# Recognizing a charged helix-and-loop surface on a fructose-specific EIIA protein

A surface rich in charged and polar groups poses a hard chemical problem. Water already satisfies those groups, so a binder that covers them must offer comparable partners while also fitting the nonpolar side chains between them. Here such a surface belongs to the fructose-specific EIIA component of the *Bacillus subtilis* phosphotransferase system, and the binder is an antibody Fv.

Target sequence: MISVIISGHGDFPIALKESSGMIFGEENNLIAVPFFKGEGIQTLQEKYHQALKDIPEEHEVLFLVDIFGGTPYNAAASFIAEDQRMDMAAGVNLPILLEVLSLREHLALKDLLNNLKAMSQQSFQVCSEHLEKVKTANQDTREDEL

Starting Fv: VH: QVQLQESGPGLVKPSETLSLTCTVSGFSVSSYNLHWVRQAPGKGLEWLGVIRGSGFAIYNTPFTSRLTISVDTSKNQFSLKLSSVTAADTAVYYCARNNWSELSHWGQGTLVTVSS VL: EIVLTQSPDFQSVTPKEKVTITCRASQSSLFNLHWYQQKPDQSPKLLIKHADELASGIPSRFSGSGSGTDFTLTINSLEAEDAATYYCQQSDNLITTFGQGTKLEIK

The two are predicted to dock like this:
């Protein structure tokens, strides 16, 4: 089983968890850890440590953070460096979080992360490009009238 | 039931290679950080190195030229080779598994004596 | 390069006394400081993890404290079975260091 820590600047992780609850329903082992203005990296590492105390030792742990290389990322990296049963993905959004919640009961952490990498382009879409693909496909598949 | 067990020759001649194997059960060697630690008679614990399931290894600085740690996932084992041994390498050798940054599980240790 | 310095190197102790062992790290650690107990002819056994958390099955007379560079292991009411050597250990991105050890003997 994979436990998830969502982190990021301000209310981002709290809001993202709440939004996932609207769609997926309430989930155990999903913890929001915000990084607020005025806090330092050590304060955030203390918050991560307290969140980790509540996670069963047999669980794998996935950190989902807002920005690659930001303070939430760097704070979590020090934990992850010590144990390969922990890992992290940056640039989380609601589609990615929902995919994690759907798959974490069936996949080990390594396989889950490989799925998220494959999904990443699909979670970012440009409406005009999609509409053009649909129009082109409809022109190519036009039926003959015989 | 997590278990680790060291095995190998108890006596090695000076200048030869010390070779040990750690056989594990209750977990996969591919999933954990796997450590070698030794203890010379009457002395303290000395960390030798660590290997991850990927094969990525880090060695304690004094041993970087002589030490190789490797993992065999098909046998659920990892191993140590220490070349060019001297009497100073006489020690009890332990293998250990991490839980996060602590060494939560240890083998019982095996004494290796370096003597002519 | 981390150096862990324990104090004292050796202490002769009386049962029921409170015993305190210190570990000073050359580099700050928040949660990567652990304590081990080793009885003669036995493997080390994890005693305290993350500076202040008891490992599974460890009696409550043991406790850990400290942060930054200064850490303490306390045995509140020493029992005869606690005669052993105690080691602190720190990890920094997998690189692992042990203190030199503190031997406790019963008077």
């Amino acid at each position: 089983m994979i436990s998830v820590i969502i982190s990021g600047h301000g209310d981002f992780p709290i809001a993202l968890k709440e939004s996932s609850g609207m769609i997926f329903g309430e989930e155990n082992n999903l913890i929001a850890v915000p990084f607020f203005k005025g806090e330092g990296i050590q304060t955030l590492q203390e918050k991560y440590h307290q969140a980790l105390k509540d996670i069963p030792e047999e669980h794998e742990v996935l950190f989902l953070v807002d920005i690659f290389g930001g303070t939430p990322y760097n704070a979590a990296a020090s934990f992850i460096a010590e144990d390969q049963r922990m890992d992290m993905a940056a640039g989380v959004n609601l589609p990615i979080l929902l995919e994690v919640l759907s798959l974490r009961e069936h996949l080990a952490l390594k396989d889950l992360l490989n799925n998220l990498k494959a999904m990443s382009q699909q979670s970012f879409q440009v409406c005009s490009e999609h509409l053009e693909k649909v129009k082109t496909a409809n022109q190519d598949t036009r039926e003959d009238e015989l | 039931q997590v278990q680790l067990q060291e095995s190998g020759p108890g006596l090695v001649k000076p200048s030869e290679t010390l070779s040990l194997t750690c056989t594990v059960s209750g977990f996969s060697v591919s999933s954990y950080n796997l450590h070698w630690v030794r203890q010379a008679p009457g002395k303290g614990l000395e960390w030798l190195g660590v290997i991850r399931g990927s094969g990525f290894a880090i060695y304690n600085t004094p041993f970087t030229s002589r030490l190789t740690i490797s993992v065999d996932t098909s046998k659920n084992q990892f191993s140590l080779k220490l070349s060019s041994v001297t009497a100073a390498d006489t020690a009890v050798y332990y293998c250990a598994r991490n839980n996060w940054s602590e060494l939560s599980h240890w083998g019982q240790g095996t004494l290796v004596t370096v003597s002519s | 390069e981390i150096v862990l310095t324990q104090s004292p190197d050796f202490q002769s102790v009386t049962p029921k006394e409170k015993v305190t062992i210190t570990c000073r790290a050359s580099q700050s650690s928040l949660f990567n400081l652990h304590w081990y107990q080793q009885k003669p002819d036995q493997s080390p056994k994890l005693l305290i993890k993350h500076a202040d958390e008891l490992a599974s099955g460890i009696p409550s007379r043991f406790s850990g404290s400290g942060s930054g560079t200064d850490f303490t292991l306390t045995i509140n009411s020493l029992e005869a079975e606690d005669a052993a050597t105690y080691y602190c250990q720190q990890s920094d991105n997998l690189i692992t260091t042990f203190g030199q050890g503190t031997k406790l003997e019963i008077k």

Binder residues are marked HC (heavy chain) or LC (light chain), and unmarked residues belong to the target. Numbering runs sequentially along each chain and follows no antibody scheme. The site comprises two helical stretches, Q45 to K53 and S78 to E82, and the loops that follow them.

All structures and binding effects described here are computed, and none is measured. Each step ranks a variant against the template, the best design up to that point.

## Step 1: HC S101N

HC S101, in CDR-H3, rests against E82 and is replaced by asparagine. The predicted call on HC S101N: worse. The variant has no reliable modelled placement, so its contacts are unknown. The space beside E82 may be too tight for an amide, and the template keeps serine.

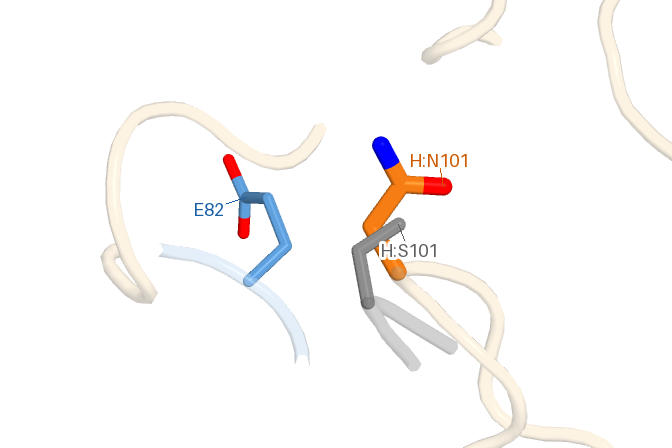
HC S101N is shown with the old side chain in gray, the new one in orange and target E82 in blue. Only one of the repeated predictions is pictured each time, with dashes for its possible hydrogen bonds; a bond that most other predictions lack is treated as absent in the text.

## Step 2: HC N33Y

Tyrosine replaces HC N33, a CDR-H1 residue that hydrogen-bonds to the backbone of E82. Under HC N33Y, the interface is predicted to become far weaker. No convincing complex emerges, plausibly because a large ring cannot fit where a short amide reaches the target's main chain. The template stands.

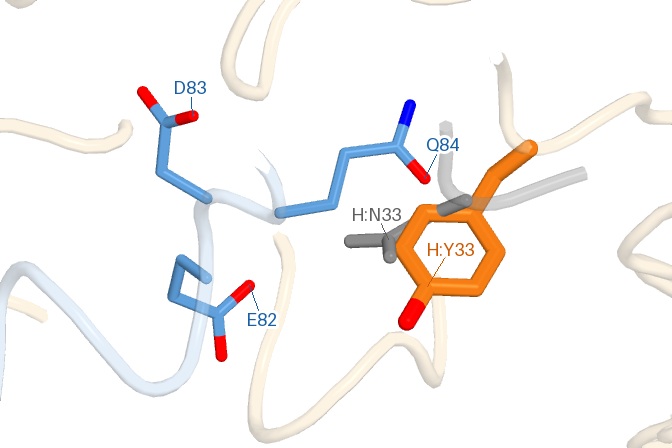
HC N33Y is shown with target E82, D83 and Q84.

## Step 3: HC S101K, LC F31K and LC N93H

HC S101 touches E82, and LC N93 bonds to it through its own backbone. LC F31, in CDR-L1, lies across Q45, E46, H49 and F79. Introducing two lysines and a histidine appears to impair predicted binding severely. The binding geometry is left uncertain, and the set is dropped. Lost aromatic packing or crowding near E82 could be responsible, but neither is isolated.

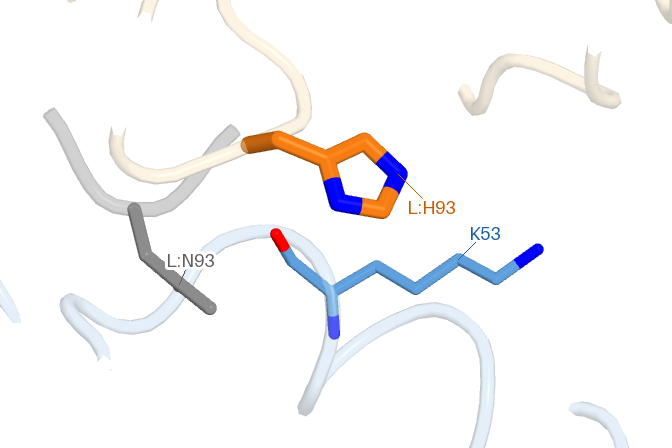
LC N93H is shown with target K53, the old binder overlaid on the new pose.

## Step 4: HC N99Q

HC N99, in CDR-H3, hydrogen-bonds to R85, and glutamine lengthens it by a methylene. The computed call on HC N99Q: no real difference. The glutamine touches E57 and bonds to that residue's backbone, while its own backbone bonds to R85. Gains and losses elsewhere seem to cancel, and asparagine stays.

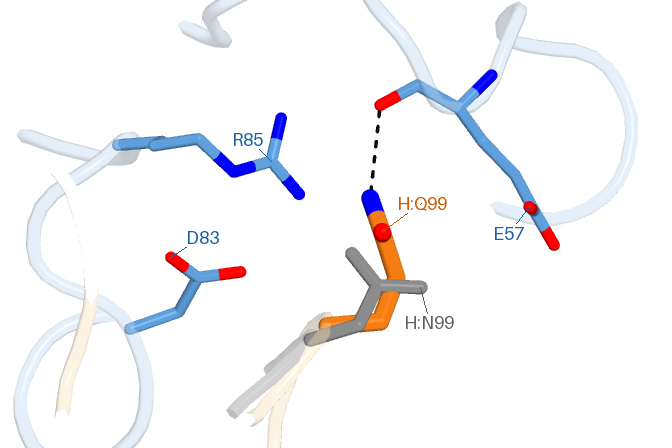
HC N99Q is shown with target E57, D83 and R85.

## Step 5: HC N33K

Lysine takes the place of HC N33, the amide bonded to the E82 backbone. Under this replacement, the interface is expected to become much weaker. No dependable arrangement is found, and the template is kept. Although E82 and D83 are acidic, a complementary charge apparently cannot make up for so long a side chain.

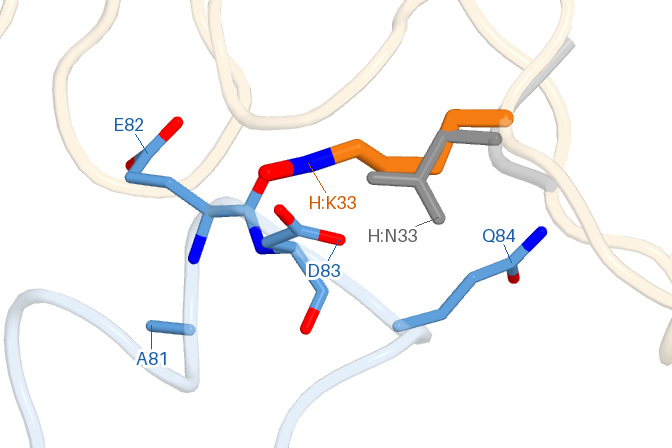
HC N33K is shown with target A81, E82, D83 and Q84.

## Step 6: HC Y32K, HC N33H and LC S91N

HC Y32 leans on R85 and bonds through its backbone to Q84, while HC N33 and LC S91 hydrogen-bond to E82. Replacing them with lysine, histidine and asparagine appears to impair modelled binding greatly. New contacts cannot be assigned with confidence. Enlarging both partners of E82 may crowd it, though the blame cannot be apportioned. None is retained.

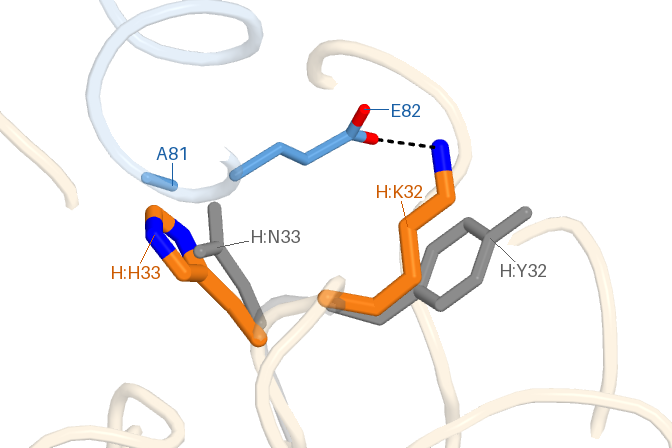
HC N33H and HC Y32K are shown with target A81 and E82, the old binder overlaid on the new pose.

## Step 7: HC W100M

Methionine replaces HC W100, which packs against F79, D83 and M86 and bonds through its backbone to D83. The predicted call on HC W100M: about the same. Methionine keeps the backbone bond and settles against L52, while HC R97 gains a salt bridge to E57. The indole thus seems replaceable, but without a gain the template is unchanged.

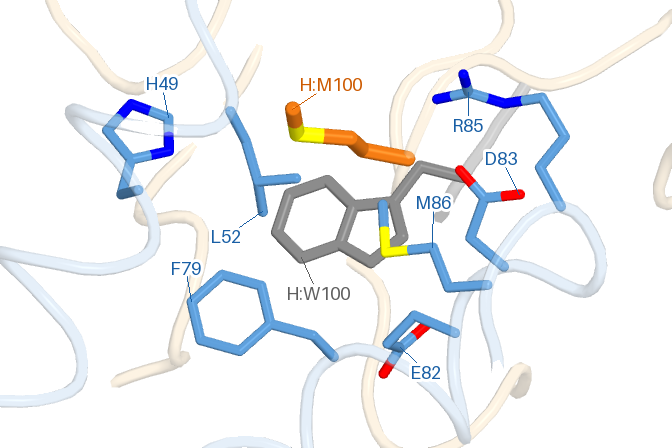
HC W100M is shown with target residues including L52, F79, D83 and M86.

## Step 8: HC N98L, HC E102Y and LC L30T

HC N98 only grazes E82 and D83, HC E102 has no lasting target contact, and LC L30 rests on Q42 and Q45. Under leucine, tyrosine and threonine respectively, the interface is predicted to become far weaker. The complex is poorly defined, and the set is discarded. An altered CDR-H3 shape or lost light-chain packing could each explain this.

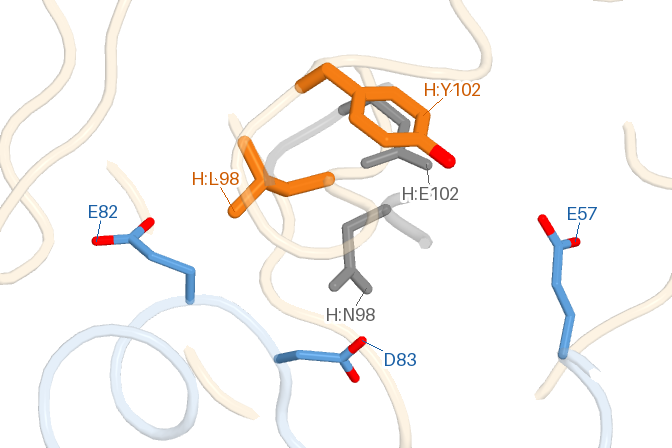
HC N98L and HC E102Y are shown with target E57, E82 and D83.

## Step 9: HC S30L

HC S30, in CDR-H1, just brushes Q84. Replacing it with leucine appears to have no appreciable effect on predicted binding. Leucine makes the same marginal contact, which suggests that the position is too peripheral for extra nonpolar surface to count. Serine remains.

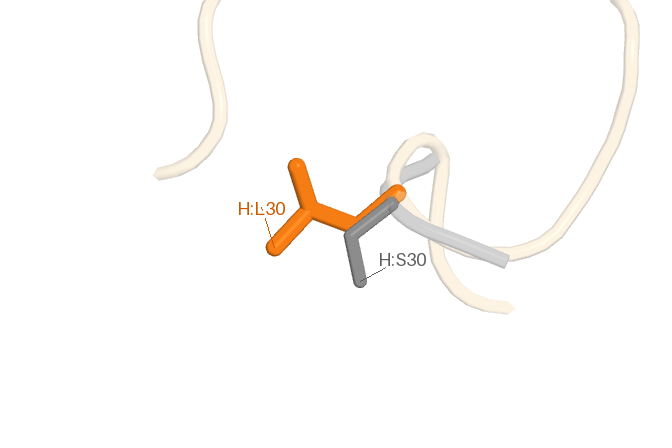
HC S30L is shown with no target residue near enough to be drawn.

## Step 10: HC N99W

HC N99, the hydrogen-bond partner of R85, becomes tryptophan. The computed call on HC N99W: better. The indole gives up that bond and lies against E57, while neighbouring HC W100 gains contact with H49 and loses its packing against D83. A broad ring may cover this loop more effectively than an amide does. The variant becomes the template.

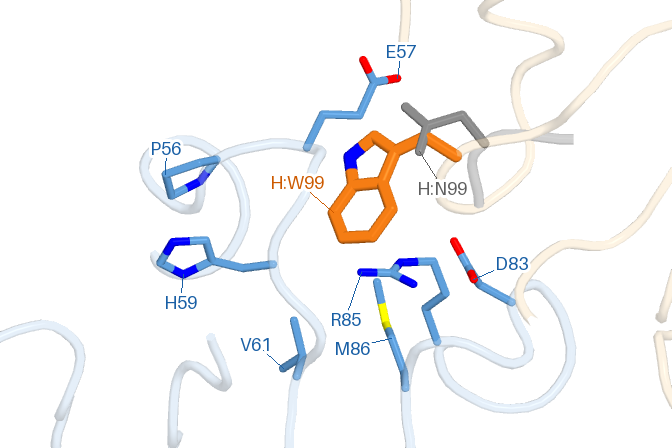
HC N99W is shown with target residues including P56, E57, R85 and M86.

## Step 11: HC Y32F

Phenylalanine removes the hydroxyl of HC Y32, which contacts R85 and bonds through its backbone to Q84. Under HC Y32F, the interface is expected to become neither stronger nor weaker. Both interactions persist, so the hydroxyl probably adds little here. The template retains tyrosine.

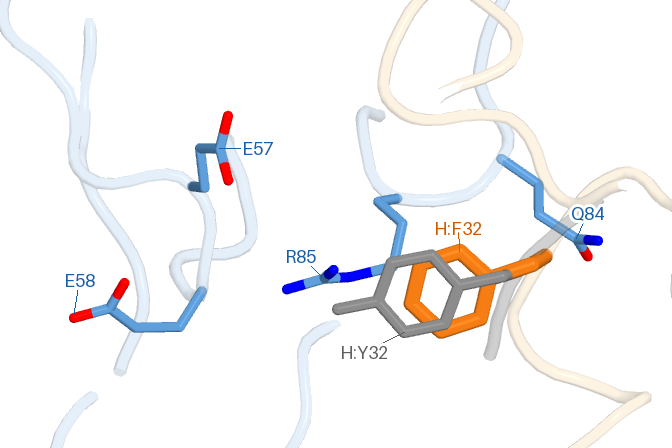
HC Y32F is shown with target E57, E58, Q84 and R85.

## Step 12: LC F31L

LC F31 spans both helices, touching Q45, E46, H49 and F79. Its replacement by leucine appears to impair predicted binding sharply. The Fv finds no trustworthy placement, and phenylalanine stays. Since leucine is also nonpolar, the likely requirement is the reach and flat face of the phenyl ring.

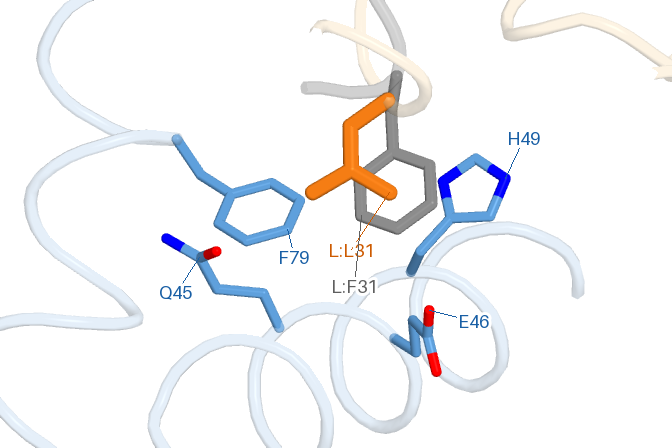
LC F31L is shown with target Q45, E46, H49 and F79.

## Step 13: HC S31T, HC W99N and LC D52N

HC S31 skims Q84 and R85, HC W99 covers E57, and LC D52 scarcely reaches K53. The predicted call on threonine and two asparagines in their place: probably worse.

HC T31 touches R85 and bonds through its backbone to Q84, HC N99 bonds to E57 and R85, and LC N52 has no stable partner. HC W100 loses contact with L52 and M86. Undoing step 10 is a plausible cause, though the other replacements may contribute. The template holds.

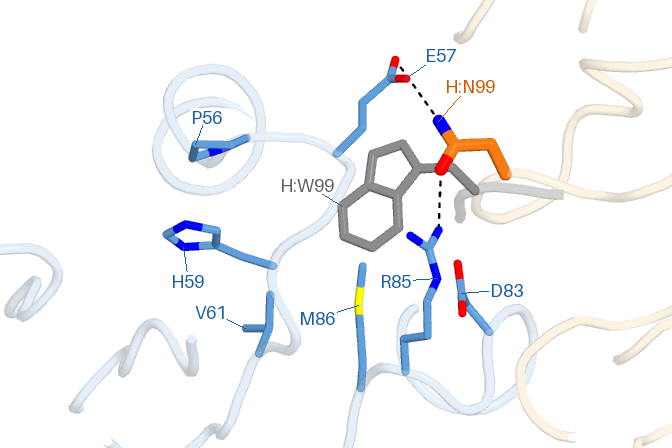
HC W99N is shown with target residues including P56, E57, R85 and M86.

## Step 14: HC N33K, LC F31H and LC D92K

HC N33 bonds to Q84 and the E82 backbone, LC F31 bridges the helices, and LC D92 sits near the like charge of E82. Under these replacements, the modelled interface becomes far weaker. Its geometry is too uncertain to read, and the set is dropped. HC N33K alone is very damaging in step 5 and could suffice, so little follows about the other two.

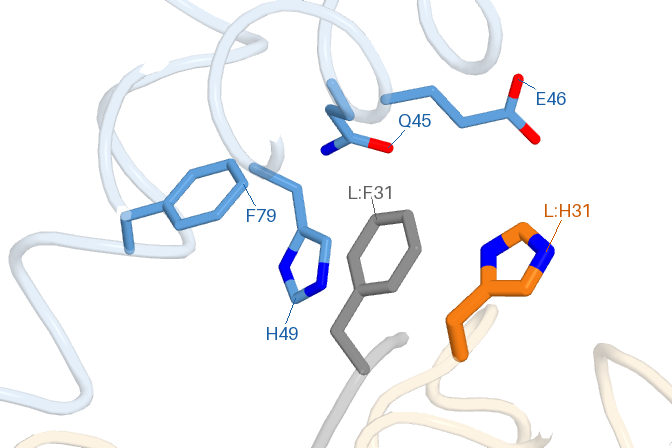
LC F31H is shown with target Q45, E46, H49 and F79.

## Step 15: HC S31R

HC S31 makes only glancing contact with Q84 and R85. Arginine here appears to impair computed binding severely. No credible complex results, and serine is kept. A bulky cation may clash with the loop or repel R85, so a lightly engaged position need not be a permissive one.

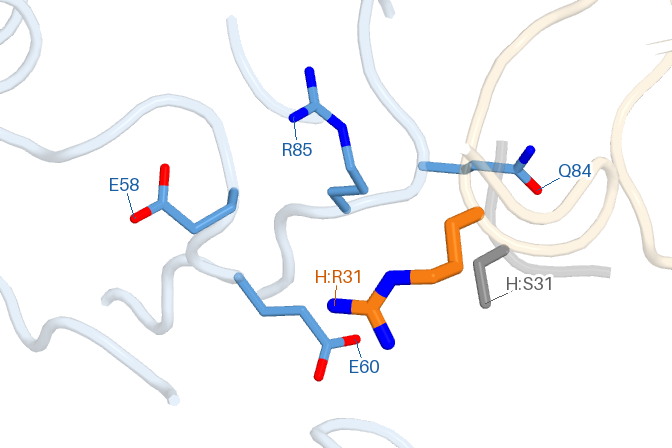
HC S31R is shown with target E58, E60, Q84 and R85.

## Step 16: HC S101R

Arginine replaces HC S101, which in this template lightly touches E82. The predicted call on HC S101R: far worse. With no settled binding mode, there is no evidence of a salt bridge to E82. As in step 1, limited room is the likely reason, and serine stays.

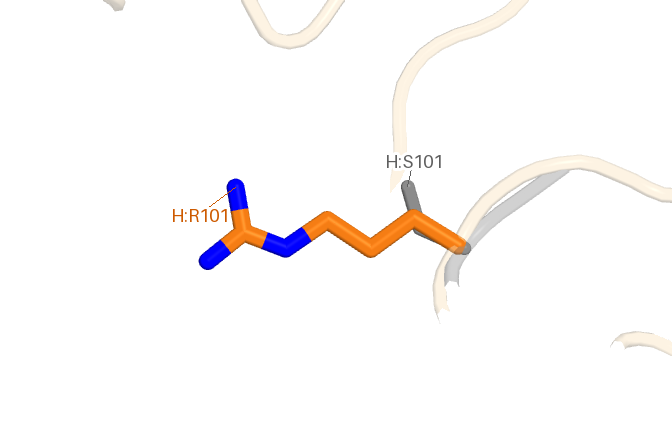
HC S101R is shown with the old binder overlaid on the new pose and no target residue near enough to be drawn.

## Step 17: HC W99Y

HC W99, lying against E57, becomes tyrosine. Under HC W99Y, the interface is predicted to stay about as strong. The phenol contacts both E57 and R85, and LC E53 gains a salt bridge to K53 as HC N98 loses its bond to the E82 backbone. Either aromatic ring seems to serve, and the template keeps tryptophan.

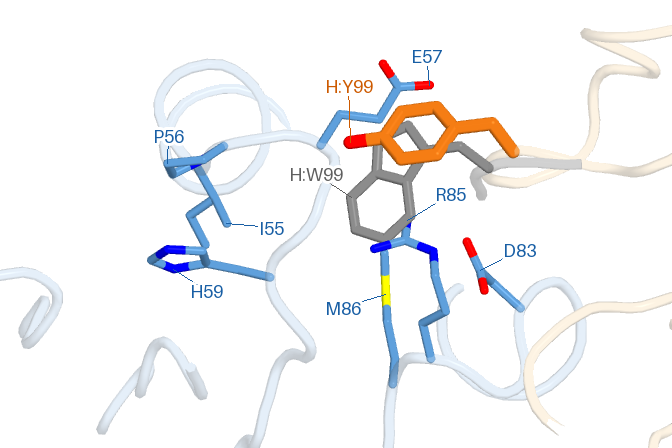
HC W99Y is shown with target residues including P56, E57, R85 and M86.

## Step 18: HC N33D

HC N33 bonds to Q84 and the E82 backbone, and aspartate keeps its shape while adding a negative charge. HC N33D appears to improve predicted binding.

The carboxylate gives up the E82 bond, rests against Q84 and hydrogen-bonds to both its side chain and its backbone. Elsewhere, HC S31 gains a bond to R85, HC Y32 to the E57 backbone and LC N32 to E82. A compact acceptor probably suits Q84 well enough to outweigh the like charge of nearby D83. This variant is the new template.

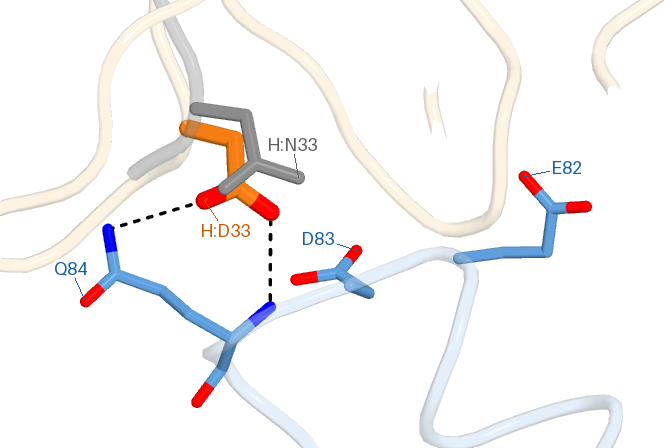
HC N33D is shown with target E82, D83 and Q84.

## Step 19: HC W99N, HC W100R and LC L94M

In the template, HC W99 contacts E57, R85 and M86, and HC W100 lies among H49, L52, F79 and M86 with a backbone bond to D83. LC L94 touches E82 and bonds to it through its backbone. The computed call on asparagine, arginine and methionine in their place: better.

HC R100 keeps the D83 bond and hydrogen-bonds to the backbones of L52, I55 and P56. HC N99 bonds to R85, and LC M94 preserves the leucine's contacts, while HC R97 loses a salt bridge to E57. Guanidinium is well suited to the carbonyls exposed where a helix ends, which may explain the gain, but no variant isolates it. All three replacements enter the template.

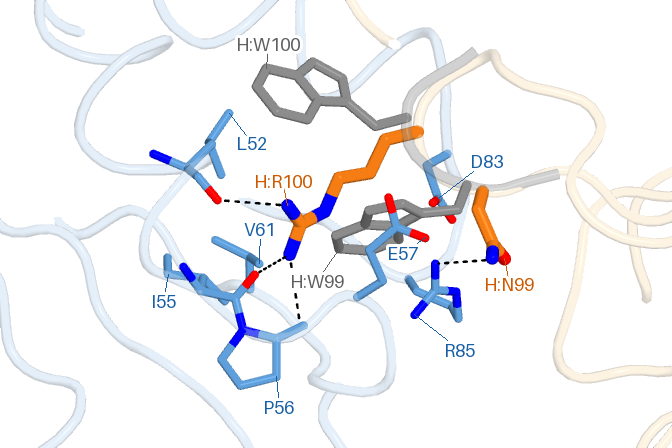
HC W100R and HC W99N are shown with target residues including L52, I55, P56, D83 and R85.

## The best-ranked design

The variant from step 19 ranks highest: VH: QVQLQESGPGLVKPSETLSLTCTVSGFSVSSYDLHWVRQAPGKGLEWLGVIRGSGFAIYNTPFTSRLTISVDTSKNQFSLKLSSVTAADTAVYYCARNNRSELSHWGQGTLVTVSS VL: EIVLTQSPDFQSVTPKEKVTITCRASQSSLFNLHWYQQKPDQSPKLLIKHADELASGIPSRFSGSGSGTDFTLTINSLEAEDAATYYCQQSDNMITTFGQGTKLEIK

It differs from the start by HC N33D, HC W100R and LC L94M, with HC position 99 back at asparagine. Its predicted binding is far better than that of the starting Fv, although confidence in the modelled interface is only moderate.

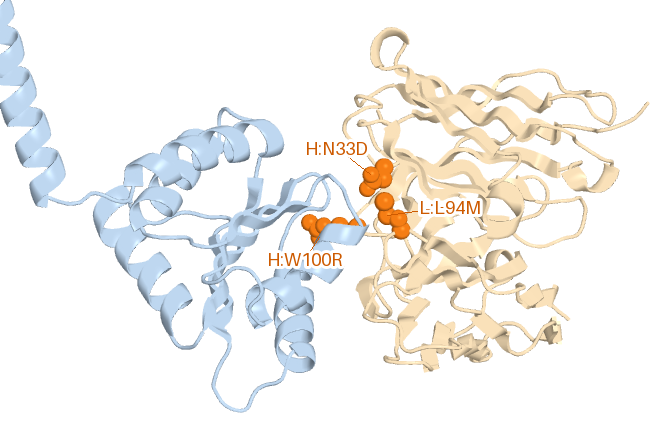
The whole final complex is shown with the target in pale blue, the binder in pale orange and side chains that differ from the start as orange spheres.

## What this target wants from a binder

The predictions favor a close polar fit around E82 and Q84. HC position 33 does best with a short hydrogen-bond acceptor, aspartate ahead of asparagine. E82 is held by the small polar side chains of LC N32, LC S91 and HC N98 and by the backbone at LC positions 93 and 94, with serine preferred alongside at HC position 101. Across the helices, the favored contact is the phenyl ring of LC F31, supported by salt bridges from LC K49 to E57 and from LC D52 to K53.

HC positions 99 and 100 are best considered together. Beside HC W100, an aromatic residue at HC position 99 is favored. The top design instead pairs HC N99 with HC R100, which reaches the target backbone, a combination seen only together with LC M94.

The predictions argue against tyrosine or lysine at HC position 33, larger side chains at HC position 101, arginine at HC position 31 and loss of the LC F31 ring. Acidic neighbours alone do not justify a positive charge: the one added cation that is carried forward has backbone partners within reach.